Q: A phenylalanine, the site's only aromatic residue, sits on a strand beside a helical surface of the target, a DUF1659 domain-containing protein from Syntrophomonas. How does a nanobody fit there?

Target sequence: MAVTTTSLSSDLVLVMDAGTGASGQPLSKNRIFKNVKTSATNEDVYAVAQTLVGLQSKTNNAIQRRDIVELEEE

Starting nanobody: QVQLVESGGGVVQAGGSLRLSCAASGSLAGVITWAWYRQAPGNVRRLVAAIFVLIPLINYEDSVRGRFTISRDNAENTVSLQMNSLKPEDTAIYYCNVLRYNRARGRLEDSWGQGTQVTVSS

Predicted starting complex, target first:
């Protein structure tokens, strides 16, 4: 059985440091950029992420990519 | 290499409009942003507006939001800046910029035009 995939969407998530909570716990905040071109390579998406981080004053803890794909039997 | 040529600068009275244009040629693979920067006398070069290629995001400096519009023509490899309601403080040299991810070198690289003077007289 052969299964094909179709890319449906890609989003970029910047996990940013959001300081310290009232109990001293580290806090984080996600900055989500929707509708990344699905054909973009991970290298290209990472370059976009680095550019966006450079526009912000907060520390970036992680860069994530969320992809949704559709699976089909041939 | 990317080559950038700006045009459309000049002298205009306060309240007037100008349209800047930037034609790009050369290797345009890996473009992350198309942008306009400006440098006023005695100041550092600062971002005015940027279009991201891989996400639907346009970024404007706060002082120009609502007055300036950046646009891109993919077929002509041009980026334009429509500047309305111009003020004397908009007087600067305006530079076209392309930011590329250079896959072979593994890093972001800027390309700059030579700049075009915009002077807004009171």
């Amino acid at each position: 059985m052969a299964v094909t995939t179709t890319s449906l969407s890609s989003d970029l998530v910047l996990v940013m440091d959001a300081g310290t909570g009232a109990s001293g716990q580290p806090l984080s905040k996600n900055r989500i950029f929707k509708n990344v071109k699905t054909s973009a390579t991970n290298e290209d998406v990472y370059a976009v992420a680095q550019t966006l981080v450079g526009l912000q004053s907060k520390t970036n803890n992680a860069i994530q990519r969320r992809d949704i794909v559709e699976l089909e039997e041939e | 290499q990317v080559q950038l040529v700006e045009s459309g600068g000049g002298v205009v009275q306060a309240g007037g409009s100008l349209r800047l244009s930037c034609a790009a040629s050369g290797s345009l693979a890996g473009v992350i942003t198309w942008a306009w920067y400006r440098q006023a006398p005695g100041n550092v070069r600062r971002l005015v507006a940027a279009i991201f290629v891989l996400i639907p995001l346009i970024n404007y400096e706060d002082s120009v939001r609502g007055r300036f519009t950046i646009s891109r023509d993919n077929a002509e490899n041009t980026v334009s800046l429509q500047m309305n309601s111009l003020k004397p403080e908009d007087t600067a040299i305006y530079y076209c910029n392309v930011l590329r991810y250079n896959r072979a070198r593994g890093r972001l690289e800027d390309s700059w035009g030579q700049g075009t003077q915009v002077t807004v007289s009171s």

A: CDR2 lies across that strand, a loop and the helical surface, with CDR1 and CDR3 alongside. All structures and binding outcomes here are computed from models, not measured. Numbering is sequential along each chain, with no antibody scheme.

Q: The first candidate is I32L+Y101F. How does it fare?

A: The calculation disfavors it. The binder's Ile32 in CDR1 rests on target Ala47 and Val48, and its Tyr101 in CDR3 on Ala47. Once one is reshaped and the other loses its hydroxyl, no reliable complex emerges.

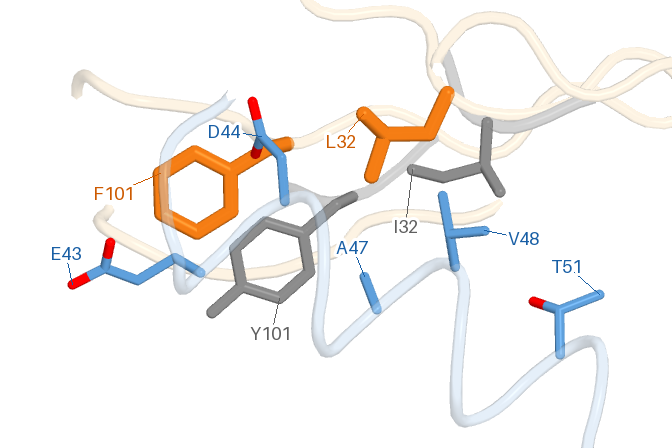
I32L+Y101F near target Glu43, Ala47 and Val48, with old side chains gray, new ones orange and target residues blue. Only one of the repeated predictions is pictured each time, with dashes for its possible hydrogen bonds; the text goes by what most predictions agree on, which may be fewer bonds.

Q: What about I55N+Y101A?

A: It is strongly disfavored, and its placement is uncertain. The binder's Ile55 in CDR2 nestles against target Phe33, Val36 and Val48. A polar asparagine probably suits that greasy patch poorly, though Tyr101 also loses its ring.

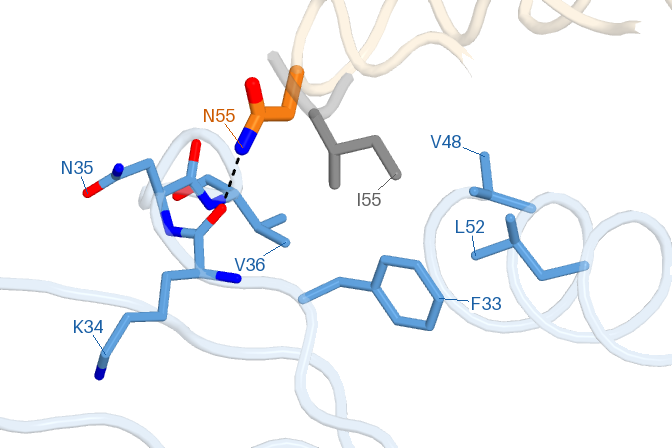
I55N near target Phe33, Val36 and Val48.

Q: And F52N+N59S, both in CDR2?

A: The calculation strongly disfavors the pair and finds no convincing arrangement. The binder's Phe52 covers target Thr51 and Leu52, while its Asn59 only grazes target Leu55, so the lost ring is the likelier cause.

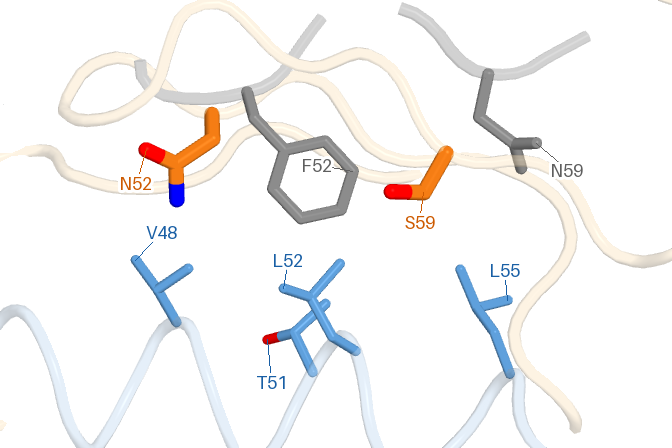
F52N+N59S near target Thr51, Leu52 and Leu55.

Q: What happens with L54E+R103Q?

A: It is heavily disfavored, with no dependable model. The binder's Leu54 in CDR2 lies against target Lys37, Ala40, Asp44 and Val48, with a backbone-to-backbone hydrogen bond to Lys37. Glutamate would bring negative charge near Asp44, just as glutamine removes that residue's salt bridge with CDR3's Arg103.

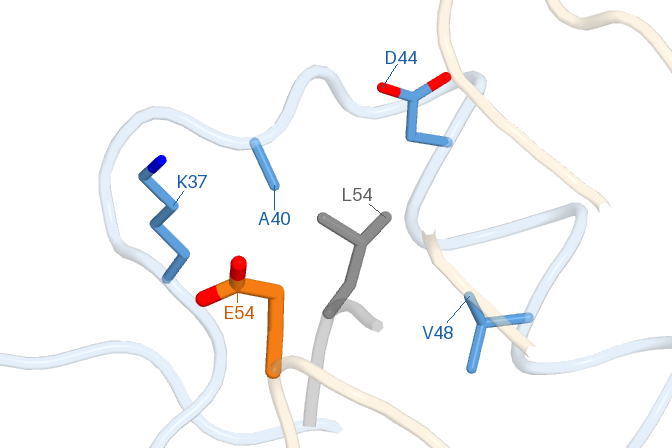
L54E near target Lys37, Ala40, Asp44 and Val48.

Q: How about L54I+P56H?

A: This too is strongly disfavored, and the binder's position is unclear. Isoleucine branches closer to the backbone than leucine, and histidine replaces a rigid proline touching target Asn35. Either could distort CDR2.

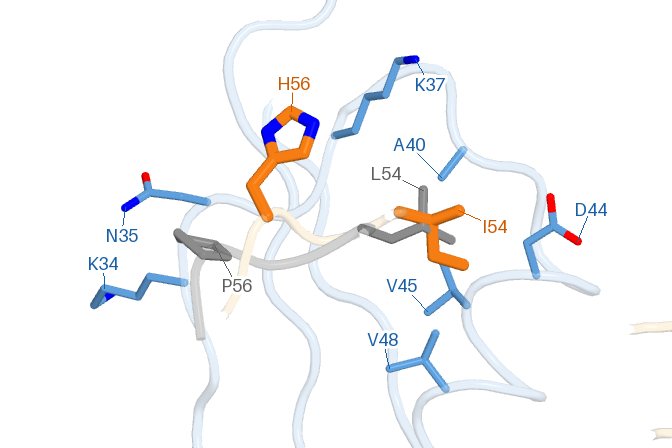
L54I+P56H near target Asn35, Lys37 and Val48.

Q: What does F52L+L108Y do?

A: The calculation disfavors it. In CDR3, Leu108 only brushes target Ala47 and Thr51, whereas tyrosine meets Glu43, Asp44 and Ala47 and hydrogen-bonds to Asp44. The binder shifts, and its new Leu52 touches target Val48 and Leu52 but not Thr51. The added bonds apparently do not compensate.

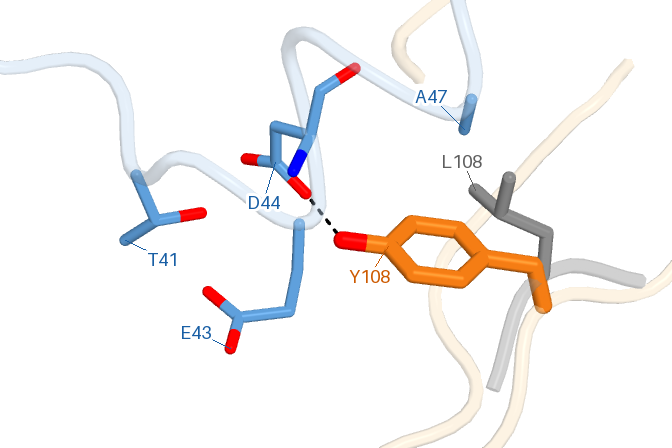
L108Y near target Glu43, Asp44 and Ala47, with the old binder laid onto the new pose.

Q: And I32P+Y101L?

A: It is disfavored by a wide margin, with no trustworthy complex. Both binder residues facing target Ala47 change, and proline may also bend CDR1. Their effects cannot be separated.

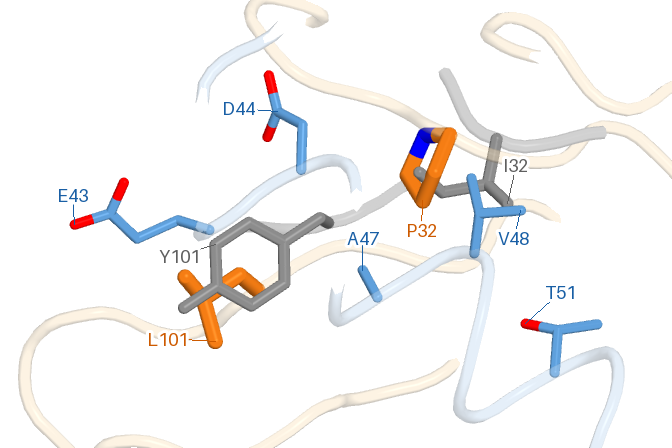
I32P+Y101L near target Ala47 and Val48.

Q: Where does L57F+N102D land?

A: The calculation favors it, and it becomes the running best, carrying both substitutions forward. In CDR2, Leu57 touches target Phe33, while phenylalanine reaches target Leu52 as well. The binder's Phe52 also gains target Leu55. Position 102 in CDR3 has no lasting contact either way, so wider hydrophobic coverage is the plausible, though not isolated, cause.

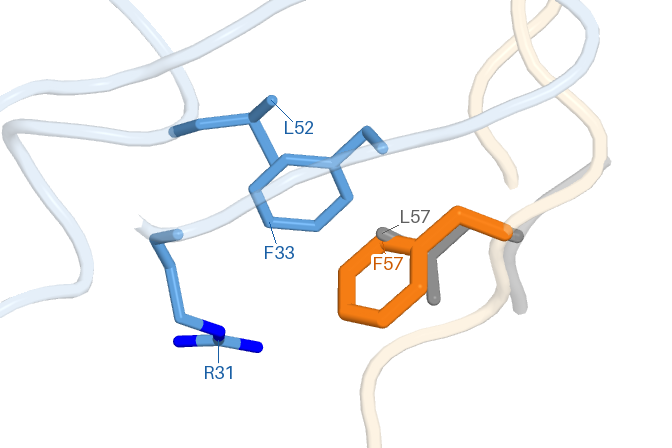
L57F near target Phe33 and Leu52.

Q: From that design, what about N59M+Y101K?

A: It is disfavored. Methionine adds target Leu52 to Asn59's contact with target Leu55, and lysine trades Tyr101's packing on target Glu43 and Ala47 for a salt bridge to Asp44. However, the binder's Ile32 leaves Ala47 and Val48 for Asp44, and its Phe52 loses Leu55, which its Leu47 now touches. The lost packing may outweigh the gains.

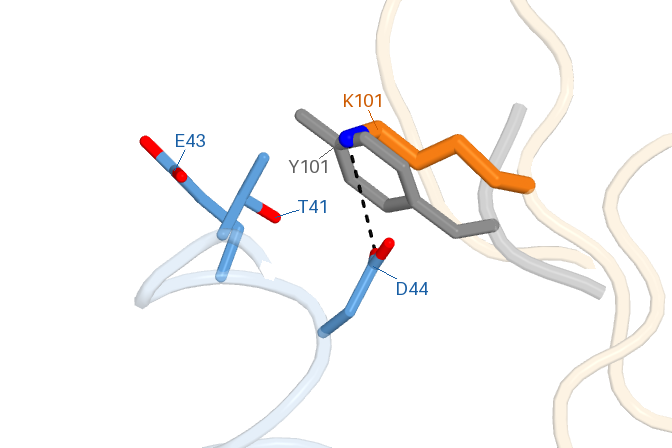
Y101K near target Glu43 and Asp44, with the old binder laid onto the new pose.

Q: And G30S+R103S?

A: The calculation is about indifferent, so the running best stays. The binder's Ser103 gives up the salt bridge to target Asp44, which Ser30 in CDR1 merely skims. That bridge seems dispensable, unless Ser30 offsets its loss.

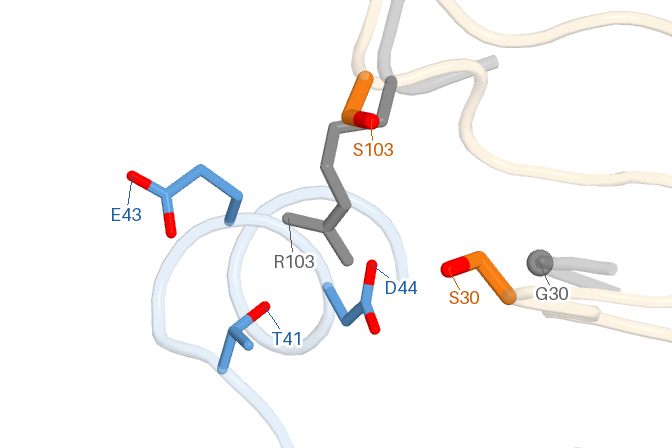
G30S+R103S near target Glu43 and Asp44.

Q: How does L54G+L99P fare?

A: It is strongly disfavored, and no credible complex forms. Glycine removes the side chain lying between target Lys37 and Val48. Proline replaces a CDR3 leucine resting on target Thr51 and could strain the backbone.

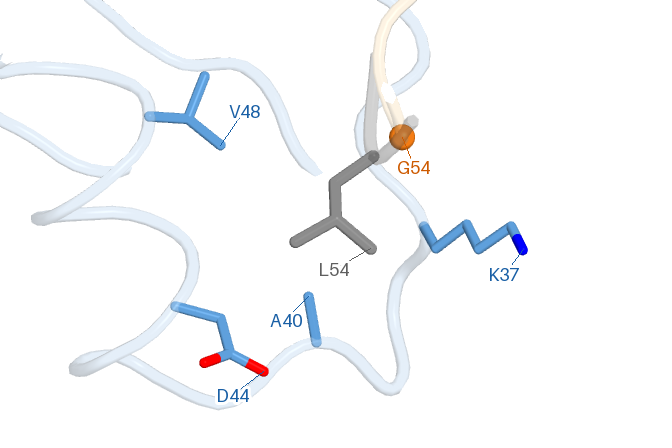
L54G near target Lys37, Ala40 and Val48.

Q: What of I32V+L54V?

A: The calculation disfavors it sharply. The binder's Val32 still touches target Ala47 and Val48. Its Val54 keeps the backbone bond and reaches Ala40 and Val48, but no longer packs against Lys37 or Asp44. This suggests that leucine's reach matters, although both residues shrink.

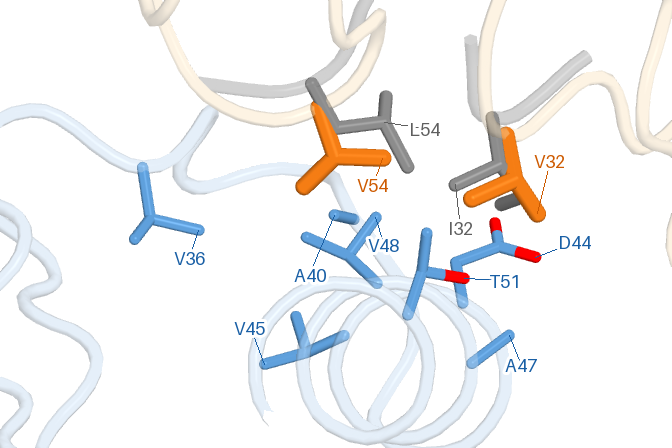
I32V+L54V near target Ala40, Asp44, Ala47 and Val48.

Q: And I32F+L108Q?

A: It is strongly disfavored. The binder's Phe32 keeps target Ala47 and Val48, and its Gln108 settles on Ala47, where leucine was only lightly engaged. These contacts do not explain the drop.

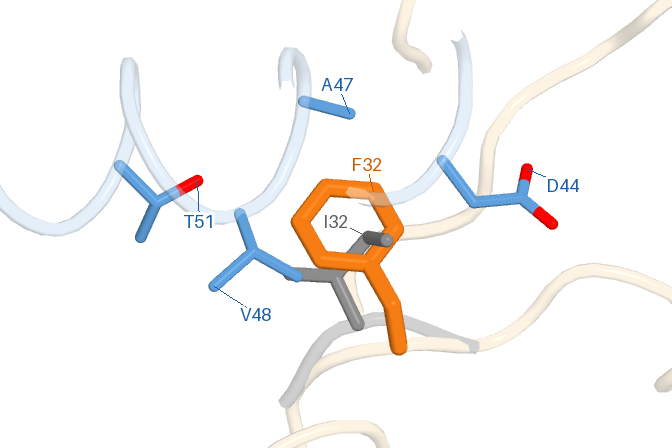
I32F near target Ala47 and Val48.

Q: What about I32P+L108R?

A: The calculation disfavors this pair. The binder's Arg108 lies against target Ala47 and Gln50 and hydrogen-bonds to Thr51, but Pro32 makes no stable contact and Ile55 loses target Val48. The binder's Val31 and Leu54 gain neighbors, apparently too little to make up for it.

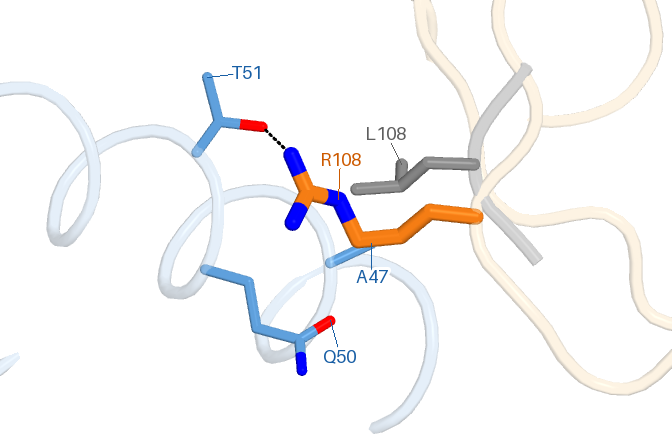
L108R near target Ala47, Gln50 and Thr51.

Q: How does T33Y+D110H do?

A: It is favored, and both substitutions join the running best. In CDR1, Thr33 scarcely reaches target Thr51, while the larger tyrosine packs against it, as Ile32 now does too. The binder's Tyr101 gains a hydrogen bond to target Glu43, and its Arg103 also meets Glu43. Position 110 in CDR3 stays off the target, so Tyr33 is the likelier contributor, though an indirect effect of His110 is possible.

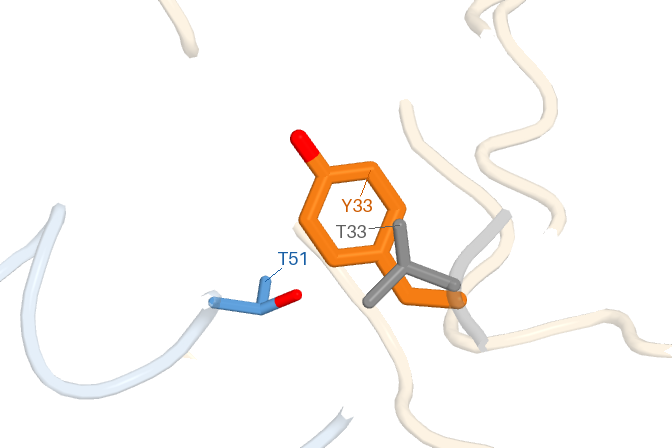
T33Y near target Thr51.

Q: And I32F+L108H on that design?

A: The calculation strongly disfavors it. The binder's Phe32 keeps target Ala47 and Val48 but swaps Thr51 for Asp44, while His108 rests on Ala47 and Gln50. The binder's Tyr101 loses target Glu43, and so does Arg103's salt bridge. The ring at 32 may fit poorly, but it never appears without a change at 108.

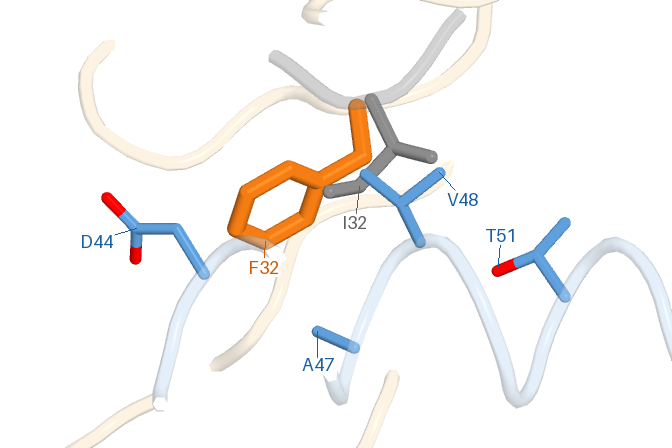
I32F near target Asp44, Ala47, Val48 and Thr51.

Q: Which design is best overall?

A: The one carrying T33Y+L57F+N102D+D110H. The calculation strongly favors it over the start and models its interface with confidence.

Final nanobody: QVQLVESGGGVVQAGGSLRLSCAASGSLAGVIYWAWYRQAPGNVRRLVAAIFVLIPFINYEDSVRGRFTISRDNAENTVSLQMNSLKPEDTAIYYCNVLRYDRARGRLEHSWGQGTQVTVSS

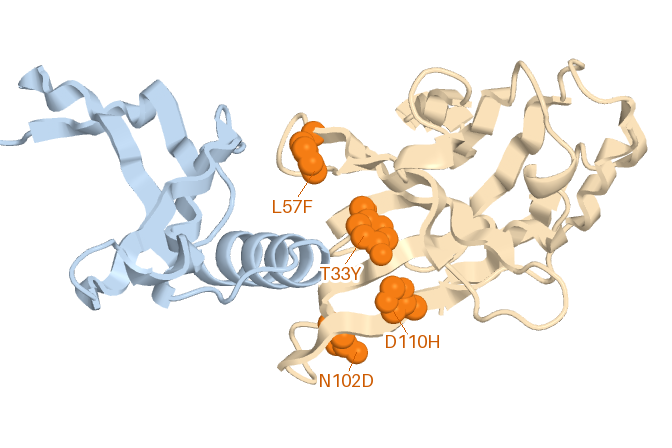
The final complex, with the target pale blue, the binder pale orange and side chains that differ from the start as orange spheres.

Q: So what does this target want from a binder?

A: The predictions favor a hydrophobic CDR2: Leu54 reaching between target Lys37 and Val48 with its backbone bond intact, Ile55 against target Phe33 and Val36, and aromatic rings at binder positions 52 and 57 around target Leu52. In CDR1, they favor Ile32 over target Ala47 and Val48, with Tyr33 on Thr51. In CDR3, Tyr101 suits target Glu43 and Ala47, while Arg103's salt bridging looks less essential.

They disfavor candidates that shrink the central side chains or make them polar, replace Ile32, Leu54 or Tyr101, or gain polar bonds while disturbing the packing. Because every substitution comes paired with another, these preferences for individual positions remain inferences.